# Fitting a minibinder to a GntR-type helix-turn-helix domain

The surface that this binder covers runs across the helices of a GntR-type helix-turn-helix protein from Bacillota and onto the neighboring strands and the loop between them. It is largely polar, with several positively charged side chains. The binder is a three-helix protein of 66 residues.

Target sequence: MIKIDPRSPHPYYEQIISAIKQQCLAKILLPGDKLPSVREMAGTILVNPNTISKAYQELERQGVIETLRGKGTYIAERQTNPINTELELKLQKQLEEFCIEALYLEIPKETLTAWIEENYKKLKKE

Starting binder sequence: GDEEAARRLSEKYLDRQGFEDGTPYEELIAYVEEAVASAEADGGLAELARQQKRILPYLQRQLAAQ

Here is the predicted structure of the unmutated complex.
């Protein structure tokens, strides 16, 4: 179930993207699993269909989901493609921004490393 | 060509929305018109609105051809 946090500073479409990716990492959603349509999802989580459309379009651009003619939207089989380089560069830039904030707060590097290890353990199902 | 590309774009978009083959074009047009209006009202949805606007003329032509 996708839960939207209205108090989060993150736009709803980003929360939807993140939630779907987290369910994939947790093996709750597997390649070939069918997702609700945009209209179905909008009614389930009470979010404007266009917000769902934006999220689904971005997920498909990233290769996380795909839409099959006459069948709907499904979790895609993960594979290497040129989009991964773009996504990695974006992630590196986001990390720089994170590090600026962490350094300003005087958070030790060792603490950041521990946070990374904790999140990888928590988010990825073994 | 141009008409084939418009068809493919429209079919993929409508499949993602959850519409089945055979849905009356009047219903599809009304849905997309409302979606465009909603997306234009939100600056963060400009790219989506541009995509939706390319779909409307195709659907209108299909309705007229019935």
């Amino acid at each position: 179930m996708i839960k939207i946090d209205p108090r989060s500073p993150h736009p709803y479409y980003e929360q939807i993207i993140s939630a779907i990716k987290q369910q994939c990492l947790a093996k709750i959603l597997l390649p070939g699993d069918k997702l609700p349509s945009v209209r179905e999802m909008a009614g389930t989580i009470l979010v404007n269909p266009n917000t769902i459309s934006k999220a689904y379009q971005e997920l498909e651009r990233q290769g996380v989901i795909e839409t099959l003619r006459g069948k709907g939207t499904y979790i895609a089989e993960r594979q290497t493609n040129p989009i991964n380089t773009e996504l990695e560069l974006k992630l590196q830039k986001q990390l720089e921004e994170f590090c600026i904030e962490a350094l300003y707060l005087e958070i030790p590097k060792e603490t950041l490393t521990a946070w990374i290890e904790e999140n990888y353990k928590k988010l990825k199902k073994e | 060509g141009d008409e084939e590309a418009a068809r493919r774009l429209s079919e993929k978009y409508l499949d993602r929305q959850g519409f089945e083959d055979g849905t009356p074009y009047e219903e599809l047009i009304a849905y997309v018109e409302e979606a465009v209006a909603s997306a234009e009202a939100d600056g963060g949805l400009a790219e989506l609105a541009r995509q939706q606007k390319r779909i409307l003329p195709y659907l209108q032509r299909q309705l007229a051809a019935q």

The binder's first helix and the following loop meet target Val38, Arg39, Glu60 and Arg69. The rest of the interface lies mainly against target Arg39, Asn48, Asn50, Ser53 and Lys54.

Each variant is compared with the parent, the best design up to that point. All structures, and all gains, losses and neutral effects, are computed rather than measured.

## The first helix, its loop and the binder's far end

Introduced into the binder, arginine in place of Gln17 gives a far lower predicted affinity. In the parent, Gln17 rests against target Val38 and Arg39 and hydrogen-bonds to target Ser53, while its backbone bonds to target Ser37 and Arg39. The variant has no reliable bound model. A long, positive side chain probably fits poorly beside the target's own arginine.

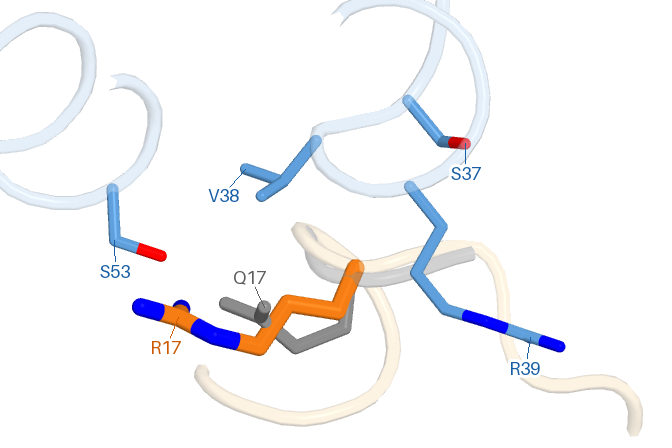
Arginine (orange) in place of Gln17 (gray), overlaid on the parent's pose, with target Ser37, Val38, Arg39 and Ser53 (blue). These views use one predicted model apiece and draw its polar contacts as dashes; only those that persist from model to model count as bonds in the text.

The binder bearing lysine in place of Leu63 is predicted to hold the target better than the parent. Neither residue makes a lasting target contact from this position near the end of the third helix, so the contacts do not explain the gain. Lys63 is carried forward.

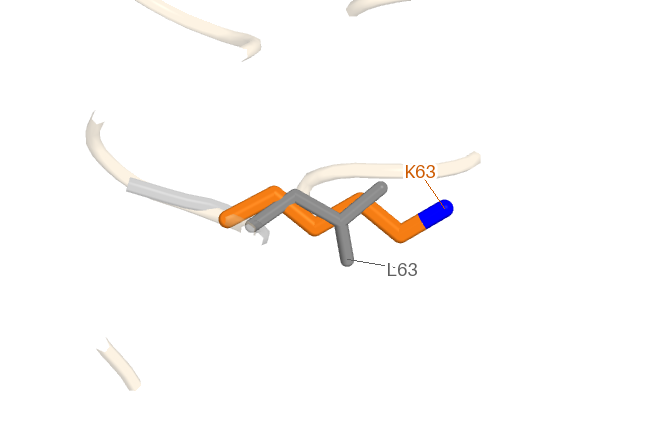
Lysine in place of Leu63, with no target residue near enough to show.

Leucine in place of Asp15 seems, by prediction, to hurt binding severely. Asp15 forms a salt bridge with target Arg69 and a hydrogen bond to the backbone of target Gly70. Leucine's side chain can supply neither, which may be why the variant cannot be placed with confidence.

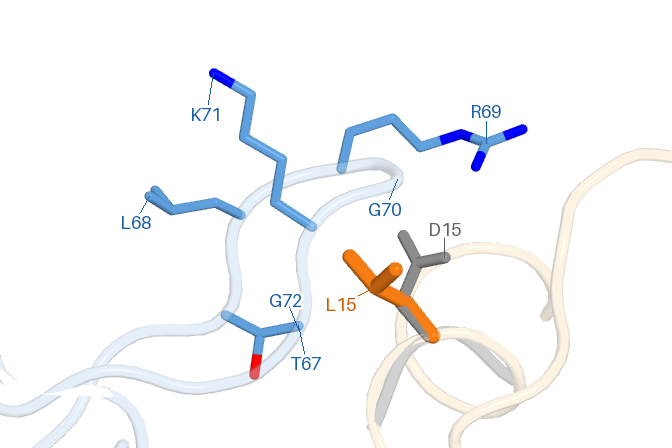
Leucine in place of Asp15, overlaid on the parent's pose, with target Thr67 through Gly72.

Carrying histidine in place of Gly18, the modelled complex appears far less stable than the parent's. Gly18, in the loop after the first helix, only grazes target Ser37 and Arg39, yet its replacement leaves the binding mode uncertain. There may be little room here, or the turn may need glycine's flexibility.

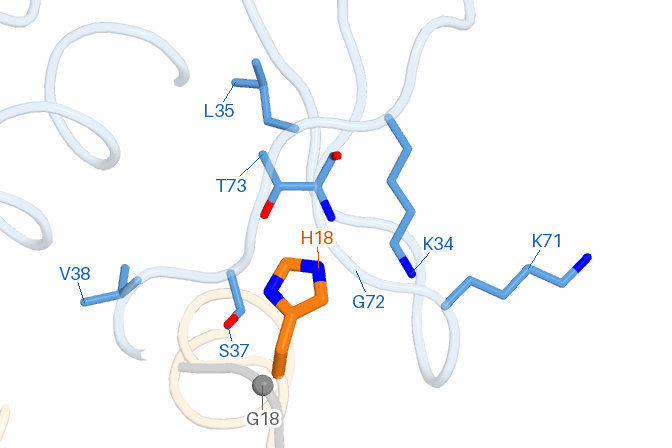
Histidine in place of Gly18, overlaid on the parent's pose, near target Ser37, Val38 and Lys71 through Thr73.

Tryptophan in place of Gly18 gives a badly compromised computed affinity. Again no dependable complex emerges, consistent with a loop that cannot accept a bulky ring beside target Ser37 and Arg39.

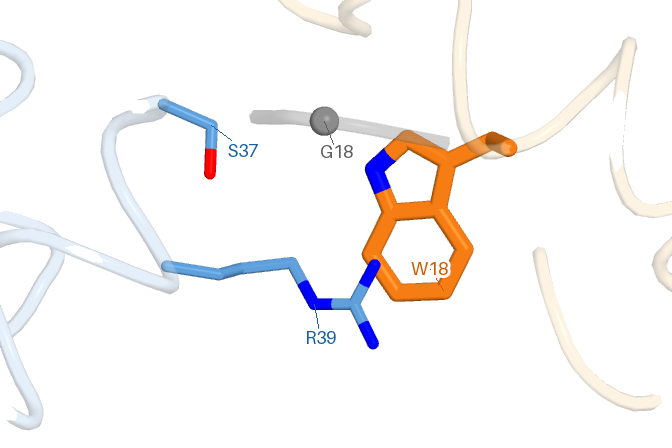
Tryptophan in place of Gly18, overlaid on the parent's pose, with target Ser37 and Arg39.

With tyrosine in place of Phe19, the binder is expected to stick less well than the parent. Both rings lie against target Arg39, so the contacts offer no clear cause. The added hydroxyl may lack a suitable partner.

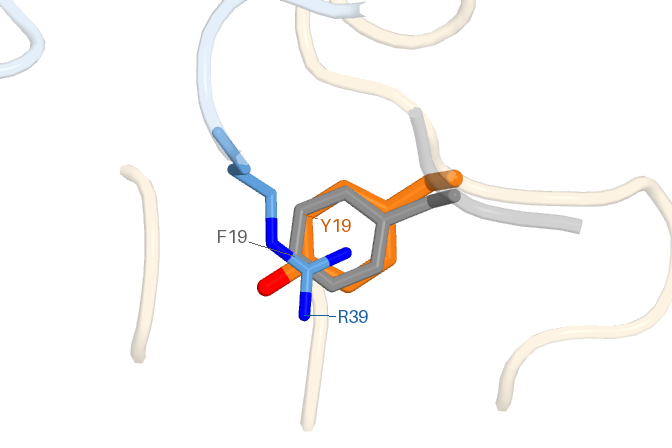
Tyrosine in place of Phe19, with target Arg39.

Glutamate in place of Arg16, together with aspartate in place of Gly18, is predicted to harm binding greatly. Glu16 keeps the backbone bond to target Val38 and hydrogen-bonds to target Gln57, but the salt bridge to target Glu60 gives way to a meeting of like charges. Asp18 gains a backbone bond to target Arg39 but sits near target Glu40. Binder Gln17 also loses its backbone bonds, and binder Lys12 leaves target Thr67. Repulsion plausibly contributes, though neither mutation can be blamed alone.

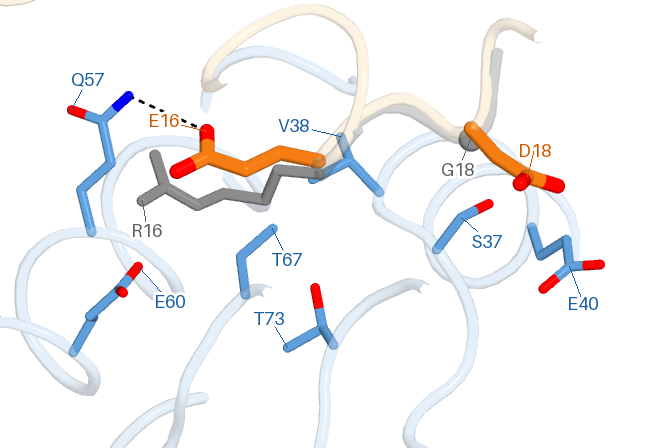
Glutamate in place of Arg16 and aspartate in place of Gly18, near target Ser37, Val38, Glu40, Gln57 and Glu60.

Carrying lysine in place of Arg16 and tryptophan in place of Gln17, the computed complex appears much less stable, and its geometry is uncertain. The parent's residues pair their backbones with those of target Val38 and Arg39. Lysine preserves the charge, so crowding by tryptophan is a reasonable suspicion, but the variant does not separate the two.

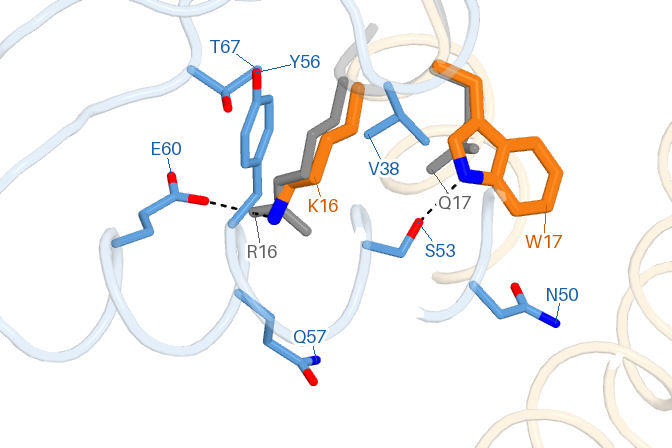
Lysine in place of Arg16 and tryptophan in place of Gln17, near target Val38, Ser53, Tyr56 and Glu60.

Glutamine in place of Glu11 leaves the predicted affinity about the same and is not kept. The side chain still rests on target Arg69 but loses its salt bridge. Binder Asp15 and Asp21 also pair with that arginine, perhaps making this charge dispensable.

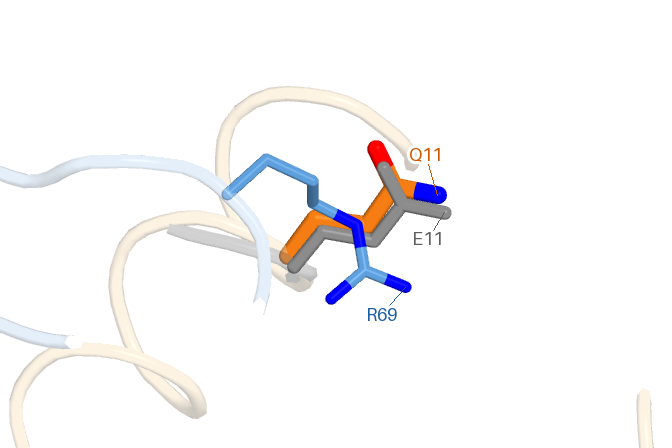
Glutamine in place of Glu11, with target Arg69.

## Around target Asn50, Lys54 and Arg39

The binder bearing threonine in place of Ala35 is predicted to stick far worse than the parent. The backbone of Ala35, in the second helix, hydrogen-bonds to target Asn50, whereas the variant finds no convincing position. A branched side chain may obstruct this close approach or weaken the helix.

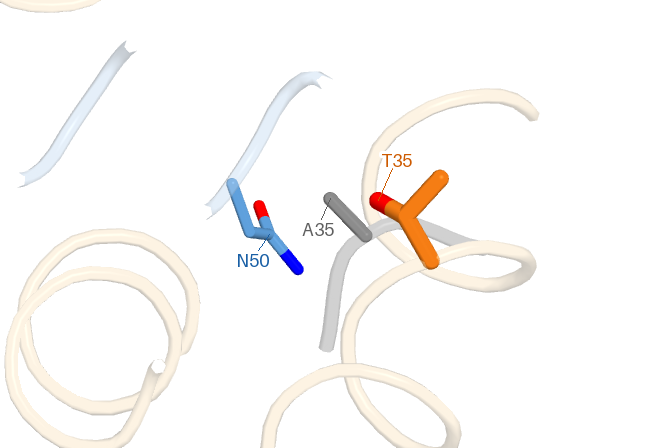
Threonine in place of Ala35, overlaid on the parent's pose, with target Asn50.

Aspartate in place of Gln52 seems to hurt binding in the model. The hydrogen bond from this third-helix position to target Asn50 dwindles to a glancing contact, probably because aspartate is too short.

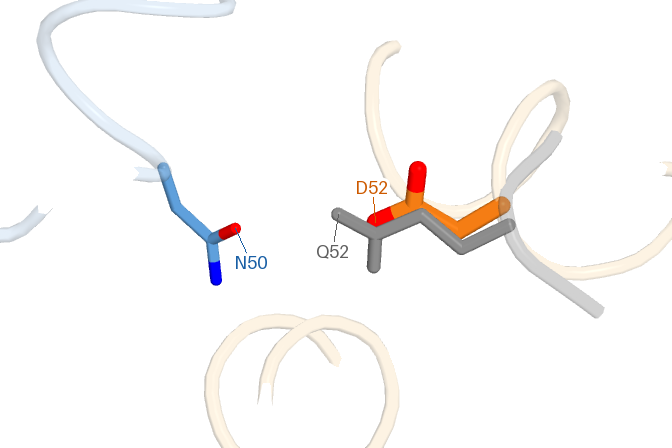
Aspartate in place of Gln52, with target Asn50.

With asparagine in place of Asp21 and isoleucine in place of Ala39, the predicted complex appears far less stable. In the parent, Asp21 forms a salt bridge with target Arg69, and Ala39 just brushes target Asn50. The variant has no trustworthy pose, and the lost charge, the added bulk or both could be responsible.

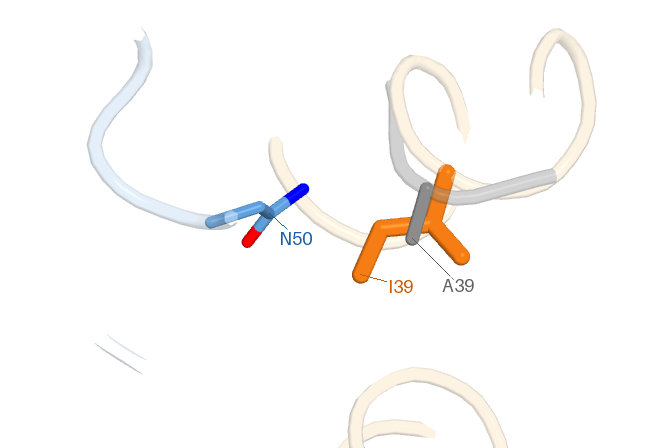
Isoleucine in place of Ala39, overlaid on the parent's pose, with target Asn50.

Introduced together, tyrosine in place of Phe19 and phenylalanine in place of Leu48 sharply lower the computed affinity. Binder Leu48 nestles against target Asn50 and Ser53, and the variant cannot be reliably positioned. Since Tyr19 alone is less damaging, a rigid ring at position 48 likely adds to the harm.

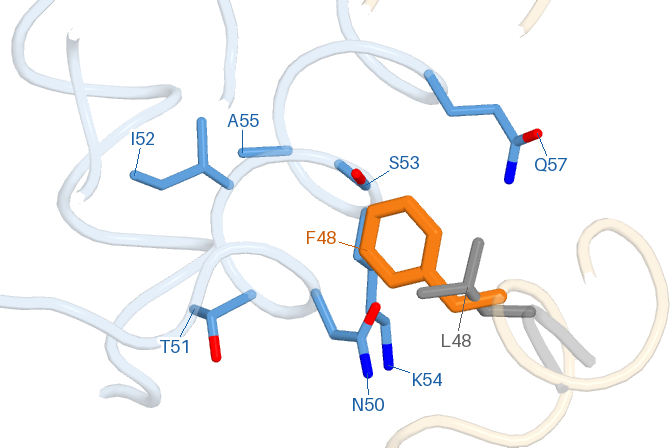
Phenylalanine in place of Leu48, overlaid on the parent's pose, near target Asn50, Ser53 and Lys54.

Bearing glutamine in place of Gly44, the binder is expected to stick about as well as the parent. This loop position keeps its backbone bond to target Lys54, and the new side chain reaches target Pro11 without evident benefit. The parent retains glycine.

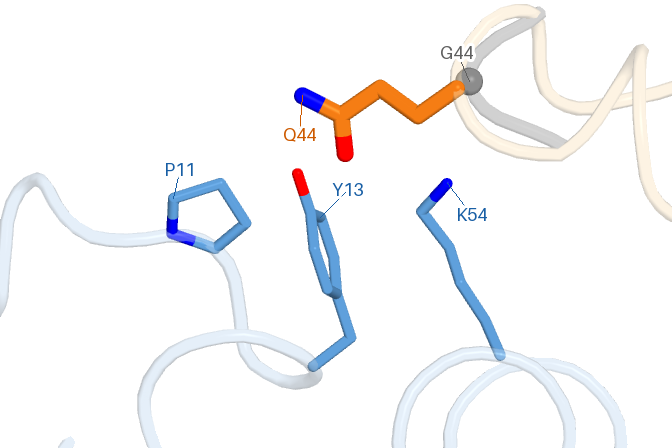
Glutamine in place of Gly44, with target Pro11, Tyr13 and Lys54.

Tryptophan in place of Phe19, combined with glutamine in place of Tyr31, is computed to impair binding severely. Both parental rings lie against target Arg39, and aromatic faces generally suit arginine's flat, charged end. Enlarging one ring and removing the other may spoil that fit, but the variant's pose is uncertain and neither mutation is tested alone.

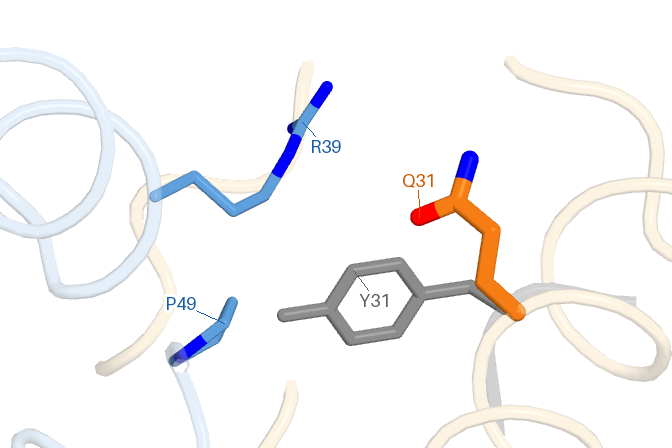
Glutamine in place of Tyr31, overlaid on the parent's pose, with target Arg39 and Pro49.

## Around target Val38 and Asn48

Carrying methionine in place of Arg16 and glycine in place of Pro57, the modelled complex appears more stable than the parent's. Met16 gives up the salt bridge to target Glu60, keeps the backbone bond to target Val38, and lies against target Val38, Tyr56, Gln57 and Thr67. A flexible, nonpolar chain may suit this partly hydrophobic patch. Binder position 57 has no persistent target contact with either residue, though removing proline could relax the third helix. The credit cannot be divided, and both mutations are carried forward.

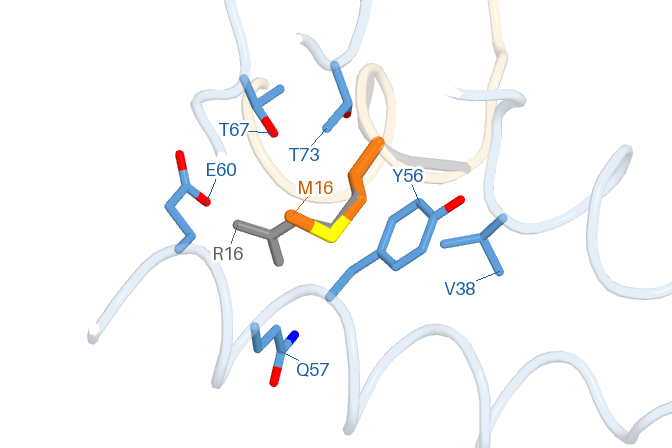
Methionine in place of Arg16, near target Val38, Tyr56, Gln57, Glu60 and Thr67.

Aspartate in place of Ser38 gives an improved predicted affinity. Like serine in the parent, it hydrogen-bonds to target Asn48 and Asn50, while binder Met16 loses touch with target Thr67. No new contact accounts for the gain, but a carboxylate may accept stronger hydrogen bonds from these asparagines. Asp38 joins the parent.

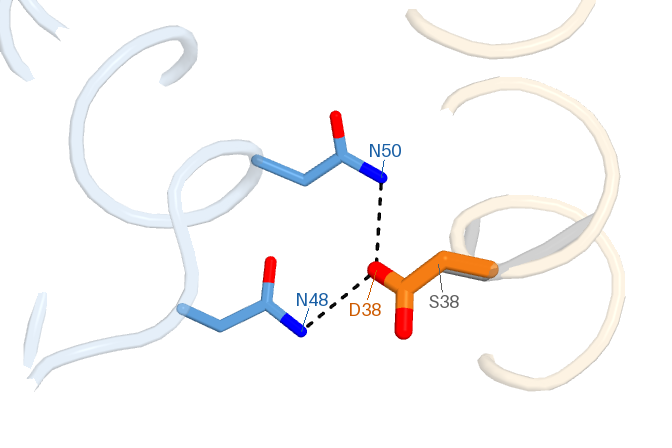
Aspartate in place of Ser38, with target Asn48 and Asn50.

The binder bearing isoleucine in place of Gln17 is predicted to hold about as well as the parent. The hydrogen bond to target Ser53 disappears, but the backbone bonds and the packing against target Val38 and Arg39 remain, and binder Gly18 gains a backbone bond to target Arg39. Fit therefore seems to matter more here than polarity. The mutation is not kept.

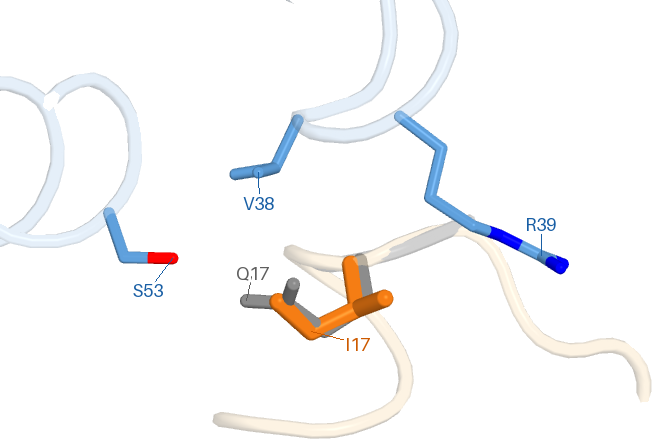
Isoleucine in place of Gln17, with target Val38, Arg39 and Ser53.

## The whole interface

The best design combines Met16, Asp38, Gly57 and Lys63. It has a confidently modelled interface and is predicted to bind far better than the starting design.

Final binder sequence: GDEEAARRLSEKYLDMQGFEDGTPYEELIAYVEEAVADAEADGGLAELARQQKRILGYLQRQKAAQ

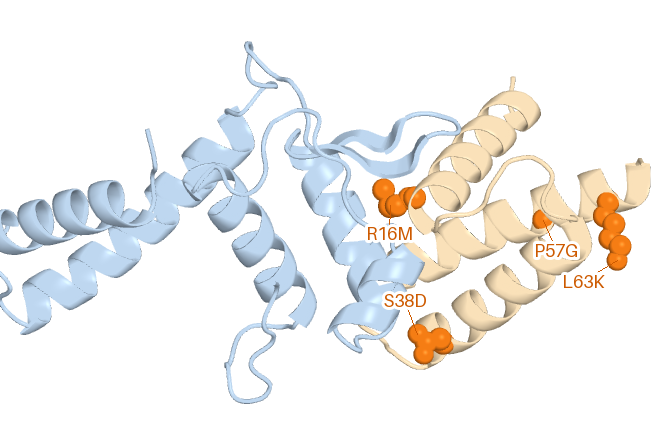
The final complex, with the target pale blue, the binder pale orange and side chains that differ from the start as orange spheres.

The predictions favor a binder that presents the backbone of positions 16 and 17 to target Ser37, Val38 and Arg39. They favor methionine at 16 (tested only alongside Gly57), a medium-sized glutamine or isoleucine at 17, and glycine at 18. Target Arg39 is best served by binder Phe19, probably with Tyr31, and target Arg69 by binder Asp15, possibly with Asp21. Around target Asn48 and Asn50, the preferred binder residues are a small Ala35, an acidic Asp38, an aliphatic Leu48 and a long, polar Gln52.

Binder positions 11 and 44 tolerate glutamine, and lysine is favored at 63, away from the interface. The predictions argue against arginine at 17, bulky rings at 18, leucine at 15, tyrosine at 19, added bulk or shortened reach near target Asn50, and, more tentatively, acids facing target Glu40 and Glu60.